Design review of an antibody Fv against a DUF1127 domain-containing protein

The site on this DUF1127 domain-containing protein posed a mixed chemical problem. Acidic and basic side chains lay close together on helices and their connecting loops, among leucines and small residues that left backbone accessible. All structures and binding effects described here were predicted from computer models, and none was measured.

Target sequence: MAFTTGTSTAPSLLERLVAFKNDLAERHAKNRVYRETLDELQALSGRELADLGMSRGNLKSVAYEAAYGK

Starting Fv: VH: EVQLVESGGGLVQPGGSLRLSCAASGFTFDDYHMNWVRQAPGKGLEWVSYISKKGRRIYYADSVKGRFTISRDNAKNSLYLQMNSLRAEDTAVYYCARLDVWFVSPSSGNPDYYWGQGTLVTVSS VL: DIVMTQSPLSLPVTPGEPASISCRSSQSIVDSNGNNYLDWYLQKPGQSPQLLIYLASNRASGVPDRFSGSGSGTDFTLKISRVEAEDVGVYYCMQSWDLITFGQGTRLEIK

Structure prediction before any mutation:
């Protein structure tokens, strides 16, 4: 929740519940990107992965970076 | 215990069609890529087709491309091979196989490849 | 397509003696991290194939240590240090670098 300049107010219960729900939704979306990216990479052959500069040992790390970013 | 059970084999005339099924149990089917491999009587192993765990990536051997269609139904733990325009050289035992070589995971660091007992397809006039 | 060539195709062995099977690919099947996409299977009479060696040199679970695999790139070898009667069957190499291809098979027999 936003705070006004010169005044600090704690977020209301409703504001805290909305922020929690939004945070859960964002985590769900990123985890879905992670799982889908990993599934796609794991379907590729060794040759296809090499063409992309990847190896099977690093696919989870690549998928995590794609989903959760920098 | 992992089980793969093929069915649908039989005798068919050249140019005919058959649909093979493979029922999977004992593992989380949609976590694994699946394959069909065949073996003509007295001959070696020949890979036929691959389907990724979510069904989005499919490959065929050149000898069957355009005639065979692999599919899966993850809700039913089932793998299928629709075989059309069958030829005498398609006569073989067809195996449903879970090959883990393209899926490297520490939790599945037991690379046991699972093969069914096979179903015989005979293409003869 | 990657062609896998095995030799010998027939291998009679005296029990207790070593055996060696060669498998050569028509092109490299090793990645930049050194992973060789080469597996070895044994198909005993009347059975489905069973995995012996994966990624060229790793023994599958339950496979006795008399079985070993080696090689890299295009040339691979399966060795059995002391052949036993239960080792009879047909041995196949398989590449999974680009699609999947099996070798022709090597029939190991007790003489």
């Amino acid at each position: 929740m936003a705070f006004t300049t010169g005044t600090s107010t704690a977020p209301s219960l409703l504001e805290r519940l909305v922020a929690f729900k939004n945070d859960l939704a964002e985590r769900h979306a990123k985890n879905r990107v992670y799982r889908e990216t990993l599934d796609e990479l794991q379907a590729l052959s060794g040759r296809e992965l090499a063409d992309l500069g990847m190896s099977r040992g690093n696919l989870k790390s690549v998928a995590y970076e794609a989903a959760y970013g920098k | 215990e992992v089980q793969l059970v093929e069915s649908g084999g039989g005798l068919v005339q050249p140019g005919g069609s058959l649909r093979l099924s493979c029922a999977a149990s004992g593992f989380t089917f949609d976590d694994y890529h699946m394959n069909w491999v065949r073996q003509a009587p007295g001959k070696g192993l020949e890979w036929v087709s691959y389907i990724s765990k979510k069904g989005r990536r499919i490959y065929y051997a050149d000898s069957v491309k355009g005639r065979f269609t692999i599919s899966r139904d993850n809700a039913k733990n089932s793998l299928y091979l629709q075989m059309n325009s069958l030829r005498a050289e398609d006569t073989a035992v067809y195996y449903c196989a879970r090959l883990d070589v393209w899926f490297v995971s520490p939790s599945s660091g037991n690379p046991d490849y699972y093969w069914g007992q096979g179903t015989l397809v005979t293409v003869s006039s | 397509d990657i062609v896998m060539t095995q030799s010998p195709l027939s291998l009679p062995v005296t029990p207790g003696e070593p055996a060696s099977i060669s498998c050569r690919s028509s092109q490299s099947i090793v990645d930049s991290n050194g992973n060789n996409y080469l597996d070895w299977y044994l198909q005993k009479p009347g059975q489905s194939p069973q995995l012996l060696i994966y990624l060229a040199s790793n023994r599958a679970s339950g496979v006795p240590d008399r079985f070993s695999g080696s090689g890299s790139g295009t040339d691979f070898t399966l060795k059995i240090s002391r052949v036993e009667a239960e080792d009879v069957g047909v041995y196949y190499c398989m590449q999974s670098w680009d699609l999947i291809t099996f070798g022709q098979g090597t029939r190991l027999e007790i003489k």

Numbering is sequential along each chain. At the start, heavy-chain CDR-H2 faced target D39, E40 and E48, heavy-chain W102 lay against target L44, S45 and R56, and light-chain CDR-L3 met target G46, R47 and A50.

Variant 1. Heavy-chain P106→V, in CDR-H3, was predicted to bind about as well as the starting design. Proline had only grazed target K60, and valine found no lasting contact. The starting sequence remained the working design.

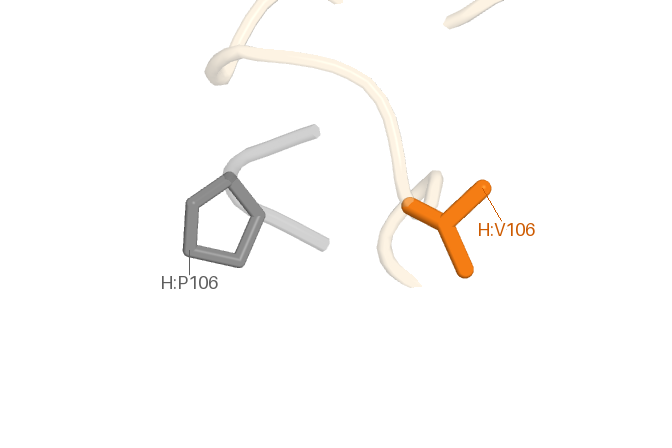
Heavy-chain P106→V is overlaid with the old side chain gray and the new one orange; target residues, blue when drawn, are out of range. Dashes in these pictures mark polar contacts in a single prediction; the discussion ignores those that don't recur across predictions.

Variant 2. For heavy-chain S107→Y, in CDR-H3, predicted affinity rose. Neither residue touched the target steadily, so direct contacts did not explain the gain. Elsewhere, heavy-chain K54 gained a salt bridge to target D39 and light-chain N33 a hydrogen bond to target N58, while heavy-chain W102 came off target S45. The mutation entered the working design.

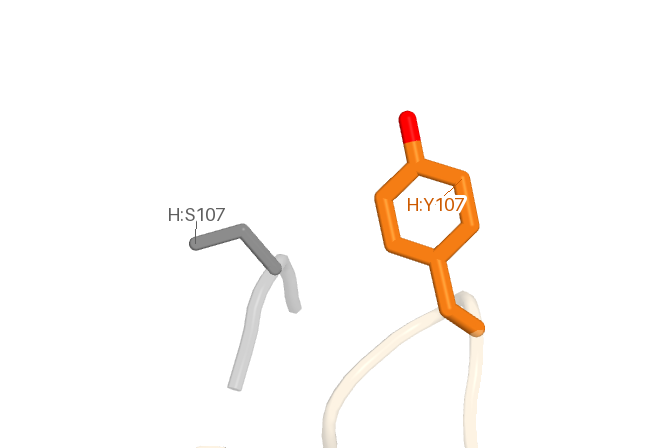
Heavy-chain S107→Y is overlaid, with no target residue near enough to draw.

Variant 3. Set against the working design, heavy-chain R56→Y + heavy-chain R57→Y + light-chain D31→N was far inferior in modelled binding. The CDR-H2 arginines had formed salt bridges with target E40 and E48, respectively, whereas the CDR-L1 aspartate only brushed target S55 and R56. The variant could not be placed reliably. Lost charge pairing was a plausible cause, though the mutations were not separated here, and all were dropped.

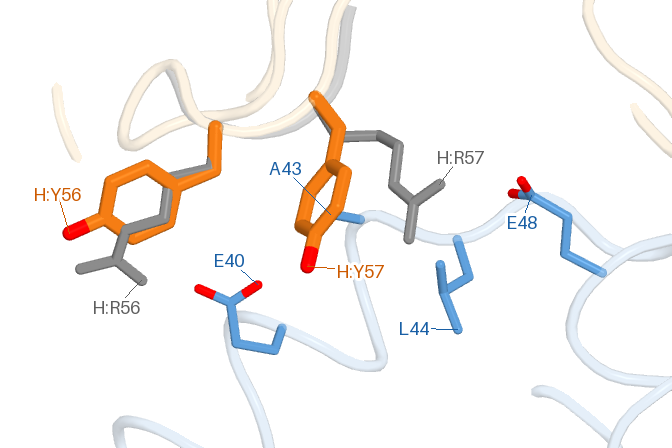
Heavy-chain R56→Y + R57→Y is laid onto the earlier pose beside target E40, A43, L44 and E48.

Variant 4. Heavy-chain S105→V, in CDR-H3, was predicted to bind worse than the working design. Serine had no stable target contact and the variant's pose was uncertain, leaving the loss unexplained. Serine stayed.

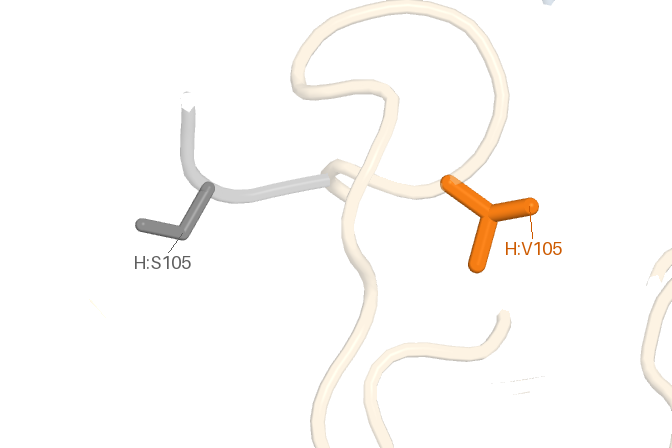
Heavy-chain S105→V is laid onto the earlier pose, with no target residue in range.

Variant 5. With heavy-chain V104→I, computed affinity stayed about level. Neither side chain at this CDR-H3 position engaged the target consistently. The salt bridge from heavy-chain K54 to target D39 disappeared at no evident cost, and the mutation was not kept.

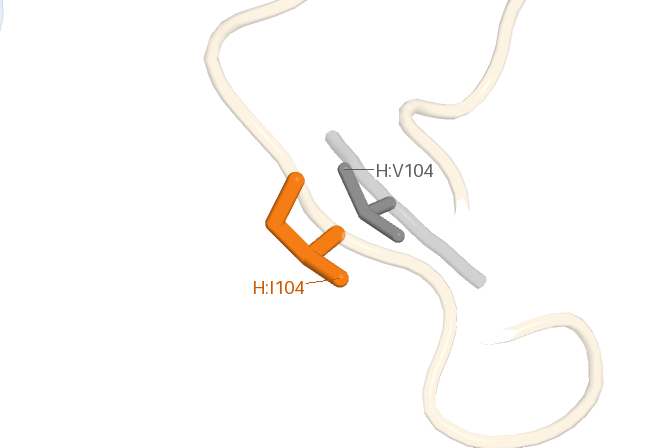
Heavy-chain V104→I appears without any nearby target residue.

Variant 6. Light-chain W97→Y was far inferior to the working design in predicted binding. This CDR-L3 tryptophan had covered target G46, R47 and A50, with backbone-to-backbone hydrogen bonds to G46 and R47. Tyrosine gave no dependable pose, suggesting that the larger indole helped seat the loop against the target's backbone. Tryptophan was retained.

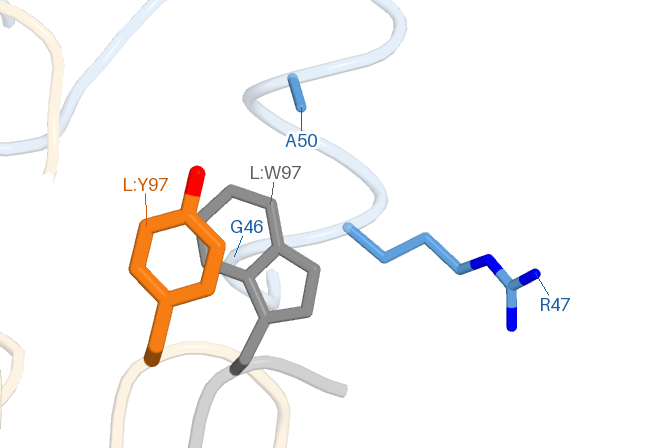
Light-chain W97→Y is shown with target G46, R47 and A50.

Variant 7. According to the prediction, heavy-chain H33→Q + light-chain N33→S + light-chain D98→N bound worse. In CDR-H1, glutamine kept histidine's hydrogen bond to the target Q42 backbone but lost its packing against Q42 and A43. In CDR-L1, serine gave up hydrogen bonds to target S55 and N58. In CDR-L3, asparagine still touched target R47 but could not pair with its charge. Any of these losses could have mattered, and the set was discarded.

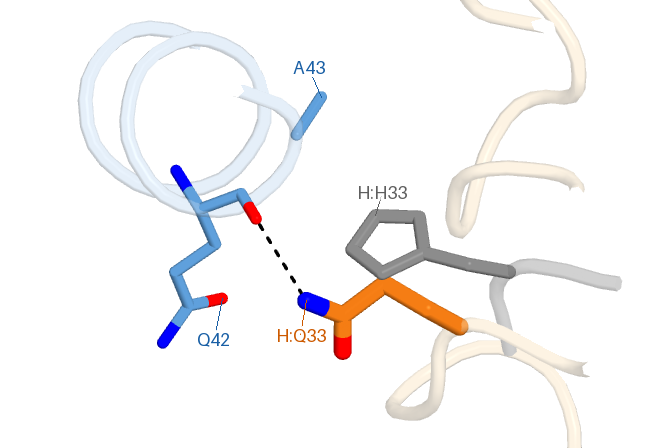
Heavy-chain H33→Q is shown with target Q42 and A43.

Variant 8. For light-chain D98→L, predicted affinity fell sharply. Aspartate had rested against target R47 in a salt bridge, and the leucine variant had no trustworthy pose. Together with variant 7, this suggested a need for negative charge here, so aspartate stayed.

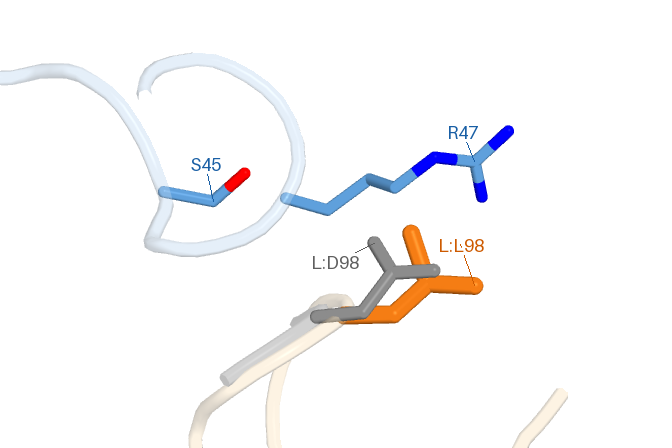
Light-chain D98→L is shown with target S45 and R47.

Variant 9. Compared with the working design, heavy-chain F103→L + S105→V + P106→V was superior in modelled binding. These CDR-H3 positions had scarcely reached the target. Now L103 lay against target Q42, V105 against target R56, and V106 against target L38 and R56. Heavy-chain Y59 also gained a hydrogen bond to the target S45 backbone, although some contacts elsewhere were lost. Neither valine had helped alone, so the leucine or a joint reshaping of the loop may have been responsible. All three were carried forward.

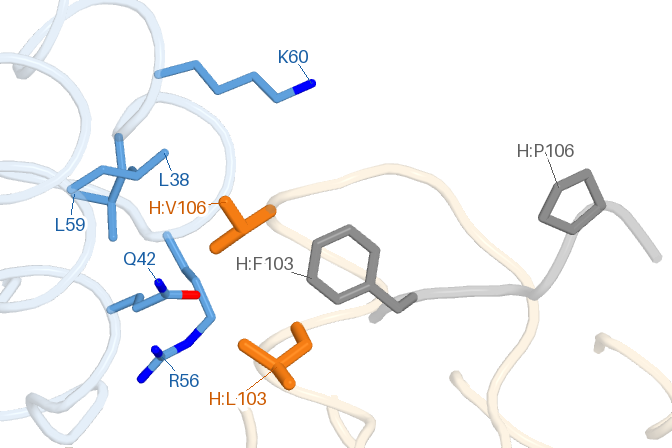
Heavy-chain F103→L + P106→V is overlaid beside target L38, Q42, R56, L59 and K60.

Variant 10. Heavy-chain R57→Y was predicted to bind worse than the new working design. Tyrosine preserved contact with target A43 and L44 and added a hydrogen bond to target E40, but the salt bridge to target E48 was gone. Heavy-chain H33 also lost its bond to the target Q42 backbone. A neutral ring apparently could not replace the charge, and arginine stayed.

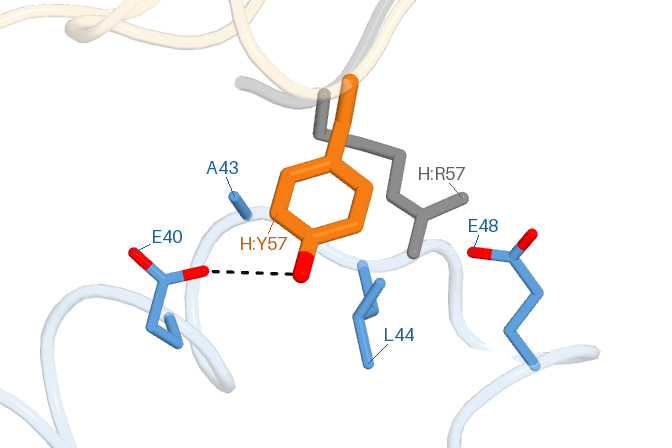
Heavy-chain R57→Y is shown with target E40, A43, L44 and E48.

Variant 11. With light-chain N33→D + N35→Y, in CDR-L1, computed affinity rose. Light-chain position 33 exchanged hydrogen bonds to target S55 and N58 for bonds to the backbone of target R56 and G57, whose NH groups would suit a carboxylate. Light-chain position 35 only skimmed target G57 before and after. The contact changes centred on the aspartate, but neither mutation was tested alone. Both joined the working design.

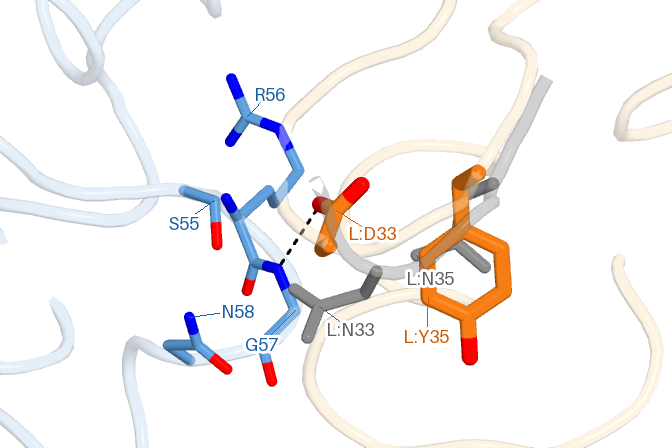
Light-chain N33→D + N35→Y is shown with target S55, R56, G57 and N58.

Variant 12. Heavy-chain K54→R + V105→T + Y107→D was far inferior in predicted binding. Arginine gained a salt bridge to target D39, and threonine kept valine's contact with target R56. By this stage, however, heavy-chain Y107 lay against target L38, Q42 and K60 and hydrogen-bonded to Q42. Aspartate did none of this, and neighbouring heavy-chain V106 also lost its packing. A loosened CDR-H3 may have outweighed the new ion pair, and nothing was kept.

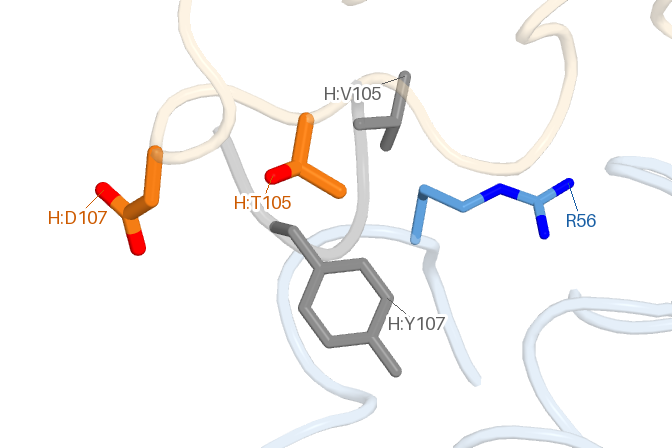
Heavy-chain V105→T + Y107→D is overlaid beside target R56.

Variant 13. According to the prediction, heavy-chain W102→R bound far worse. The CDR-H3 tryptophan had spanned target L44, S45 and R56. Arginine hydrogen-bonded to the target Q42 backbone but brought its positive charge close to target R56. Lost packing and repulsion probably both contributed, and tryptophan remained.

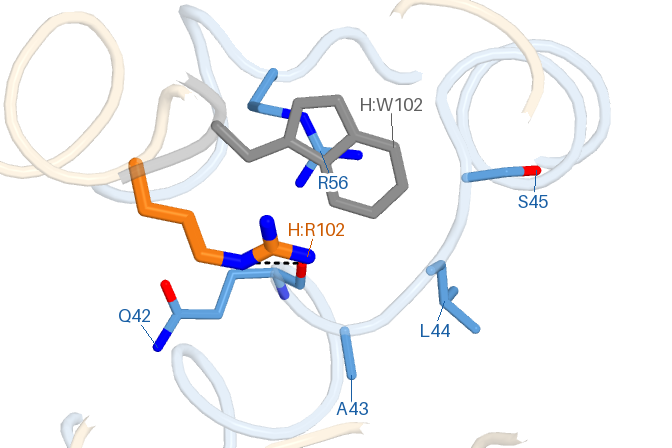
Heavy-chain W102→R is shown with target Q42, A43, L44, S45 and R56.

Variant 14. For heavy-chain Y107→M + light-chain L99→T, expected affinity fell. Methionine did not maintain tyrosine's contacts with target L38, Q42 and K60, while the CDR-L3 mutation removed only a glancing contact with target S45. The missing ring seemed the likelier cause, although it was not isolated. Neither mutation was adopted.

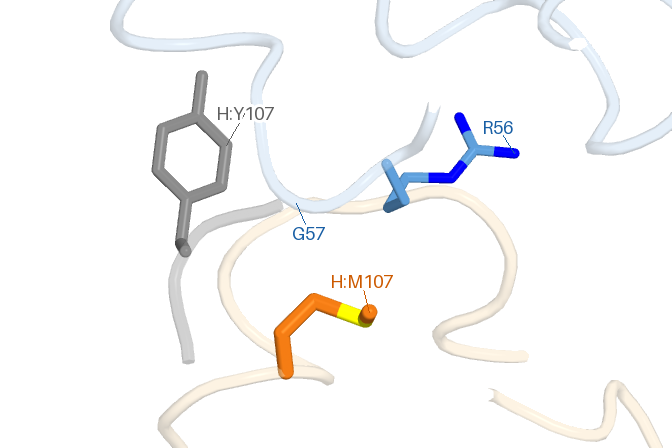
Heavy-chain Y107→M is overlaid beside target R56 and G57.

Variant 15. Set against the working design, heavy-chain Y59→K + L103→I was inferior in computed binding. The CDR-H2 tyrosine had lain along target S45 and E48, hydrogen-bonding to the S45 backbone and to E48. Lysine offered only a salt bridge to E48. Isoleucine lost what had become a marginal contact with target Q42, and heavy-chain W102 came off target L44 and S45. The added charge apparently did not repay the lost fit, and the pair was dropped.

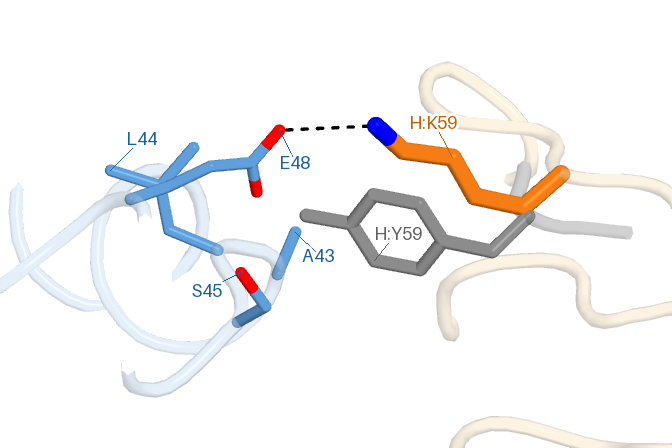
Heavy-chain Y59→K is shown with target A43, L44, S45 and E48.

Variant 16. Heavy-chain Y50→F + heavy-chain Y107→L + light-chain S32→H was predicted to bind far worse. Phenylalanine in CDR-H2 lacked the hydroxyl that had bonded to the target A43 backbone, and leucine lost the contacts with target L38, Q42 and K60. Histidine in CDR-L1 gave up only a faint contact with target S55. Heavy-chain Y59 also withdrew from target S45. The cost may have been shared among several changes, and the working design stood.

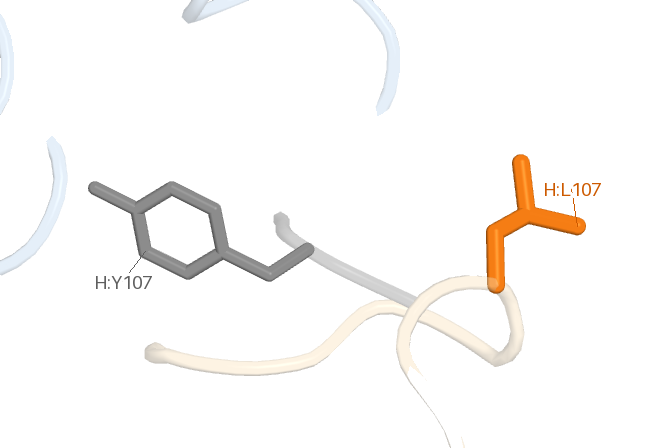
Heavy-chain Y107→L is overlaid, with no target residue close enough to show.

Variant 17. With heavy-chain L103→I + Y107→D, predicted affinity fell. Isoleucine, like leucine, hardly reached target Q42. Aspartate formed a salt bridge with target K60 in place of tyrosine's broader packing and hydrogen bond to target Q42. This again suggested that an ion pair was a poor substitute for the ring, though isoleucine could have contributed. Neither mutation was kept.

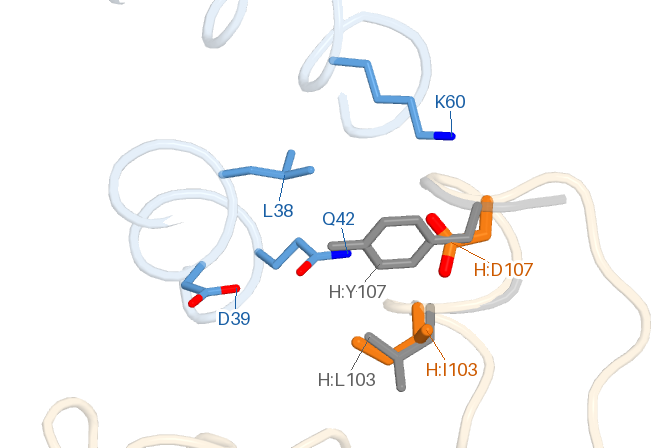
Heavy-chain L103→I + Y107→D is shown with target L38, D39, Q42 and K60.

The best design overall was variant 11, carrying heavy-chain F103→L + S105→V + P106→V + S107→Y and light-chain N33→D + N35→Y. Its predicted binding was far better than that of the starting design, and its interface was modelled with moderate confidence.

Final Fv: VH: EVQLVESGGGLVQPGGSLRLSCAASGFTFDDYHMNWVRQAPGKGLEWVSYISKKGRRIYYADSVKGRFTISRDNAKNSLYLQMNSLRAEDTAVYYCARLDVWLVVVYSGNPDYYWGQGTLVTVSS VL: DIVMTQSPLSLPVTPGEPASISCRSSQSIVDSDGYNYLDWYLQKPGQSPQLLIYLASNRASGVPDRFSGSGSGTDFTLKISRVEAEDVGVYYCMQSWDLITFGQGTRLEIK

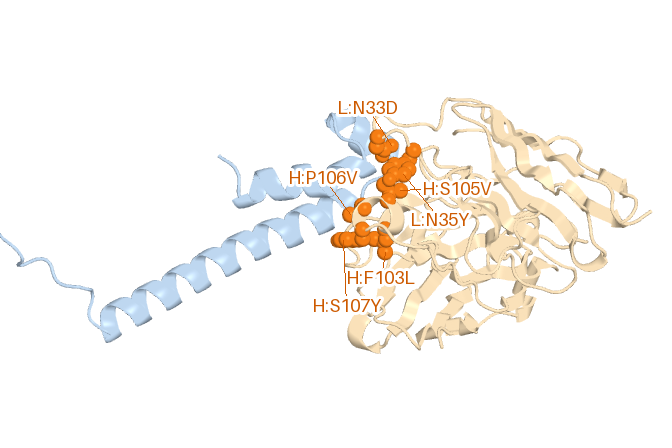
The final complex is shown with the target pale blue, the binder pale orange and the mutated side chains as orange spheres.

For this target, the predictions favored large aromatic side chains alongside locally matched charges. Single mutations gave the clearest support for tryptophan at heavy-chain 102 and light-chain 97, aspartate at light-chain 98 opposite target R47, and arginine at heavy-chain 57 opposite target E48. Tyrosine at heavy-chain 107 helped on its own and eventually covered target L38, Q42 and K60; every combination that replaced it fared worse.

Evidence from grouped mutations was less direct. It favored leucine at heavy-chain 103 together with valines at 105 and 106, and a basic residue at heavy-chain 56 facing target E40. It also favored side chains that hydrogen-bonded to target backbone, namely heavy-chain H33, Y50 and Y59 and light-chain D33. The predictions argued against replacing either tryptophan, neutralizing the partners of target R47 and E48, bringing positive charge close to target R56, or trading a well-seated tyrosine for a salt bridge.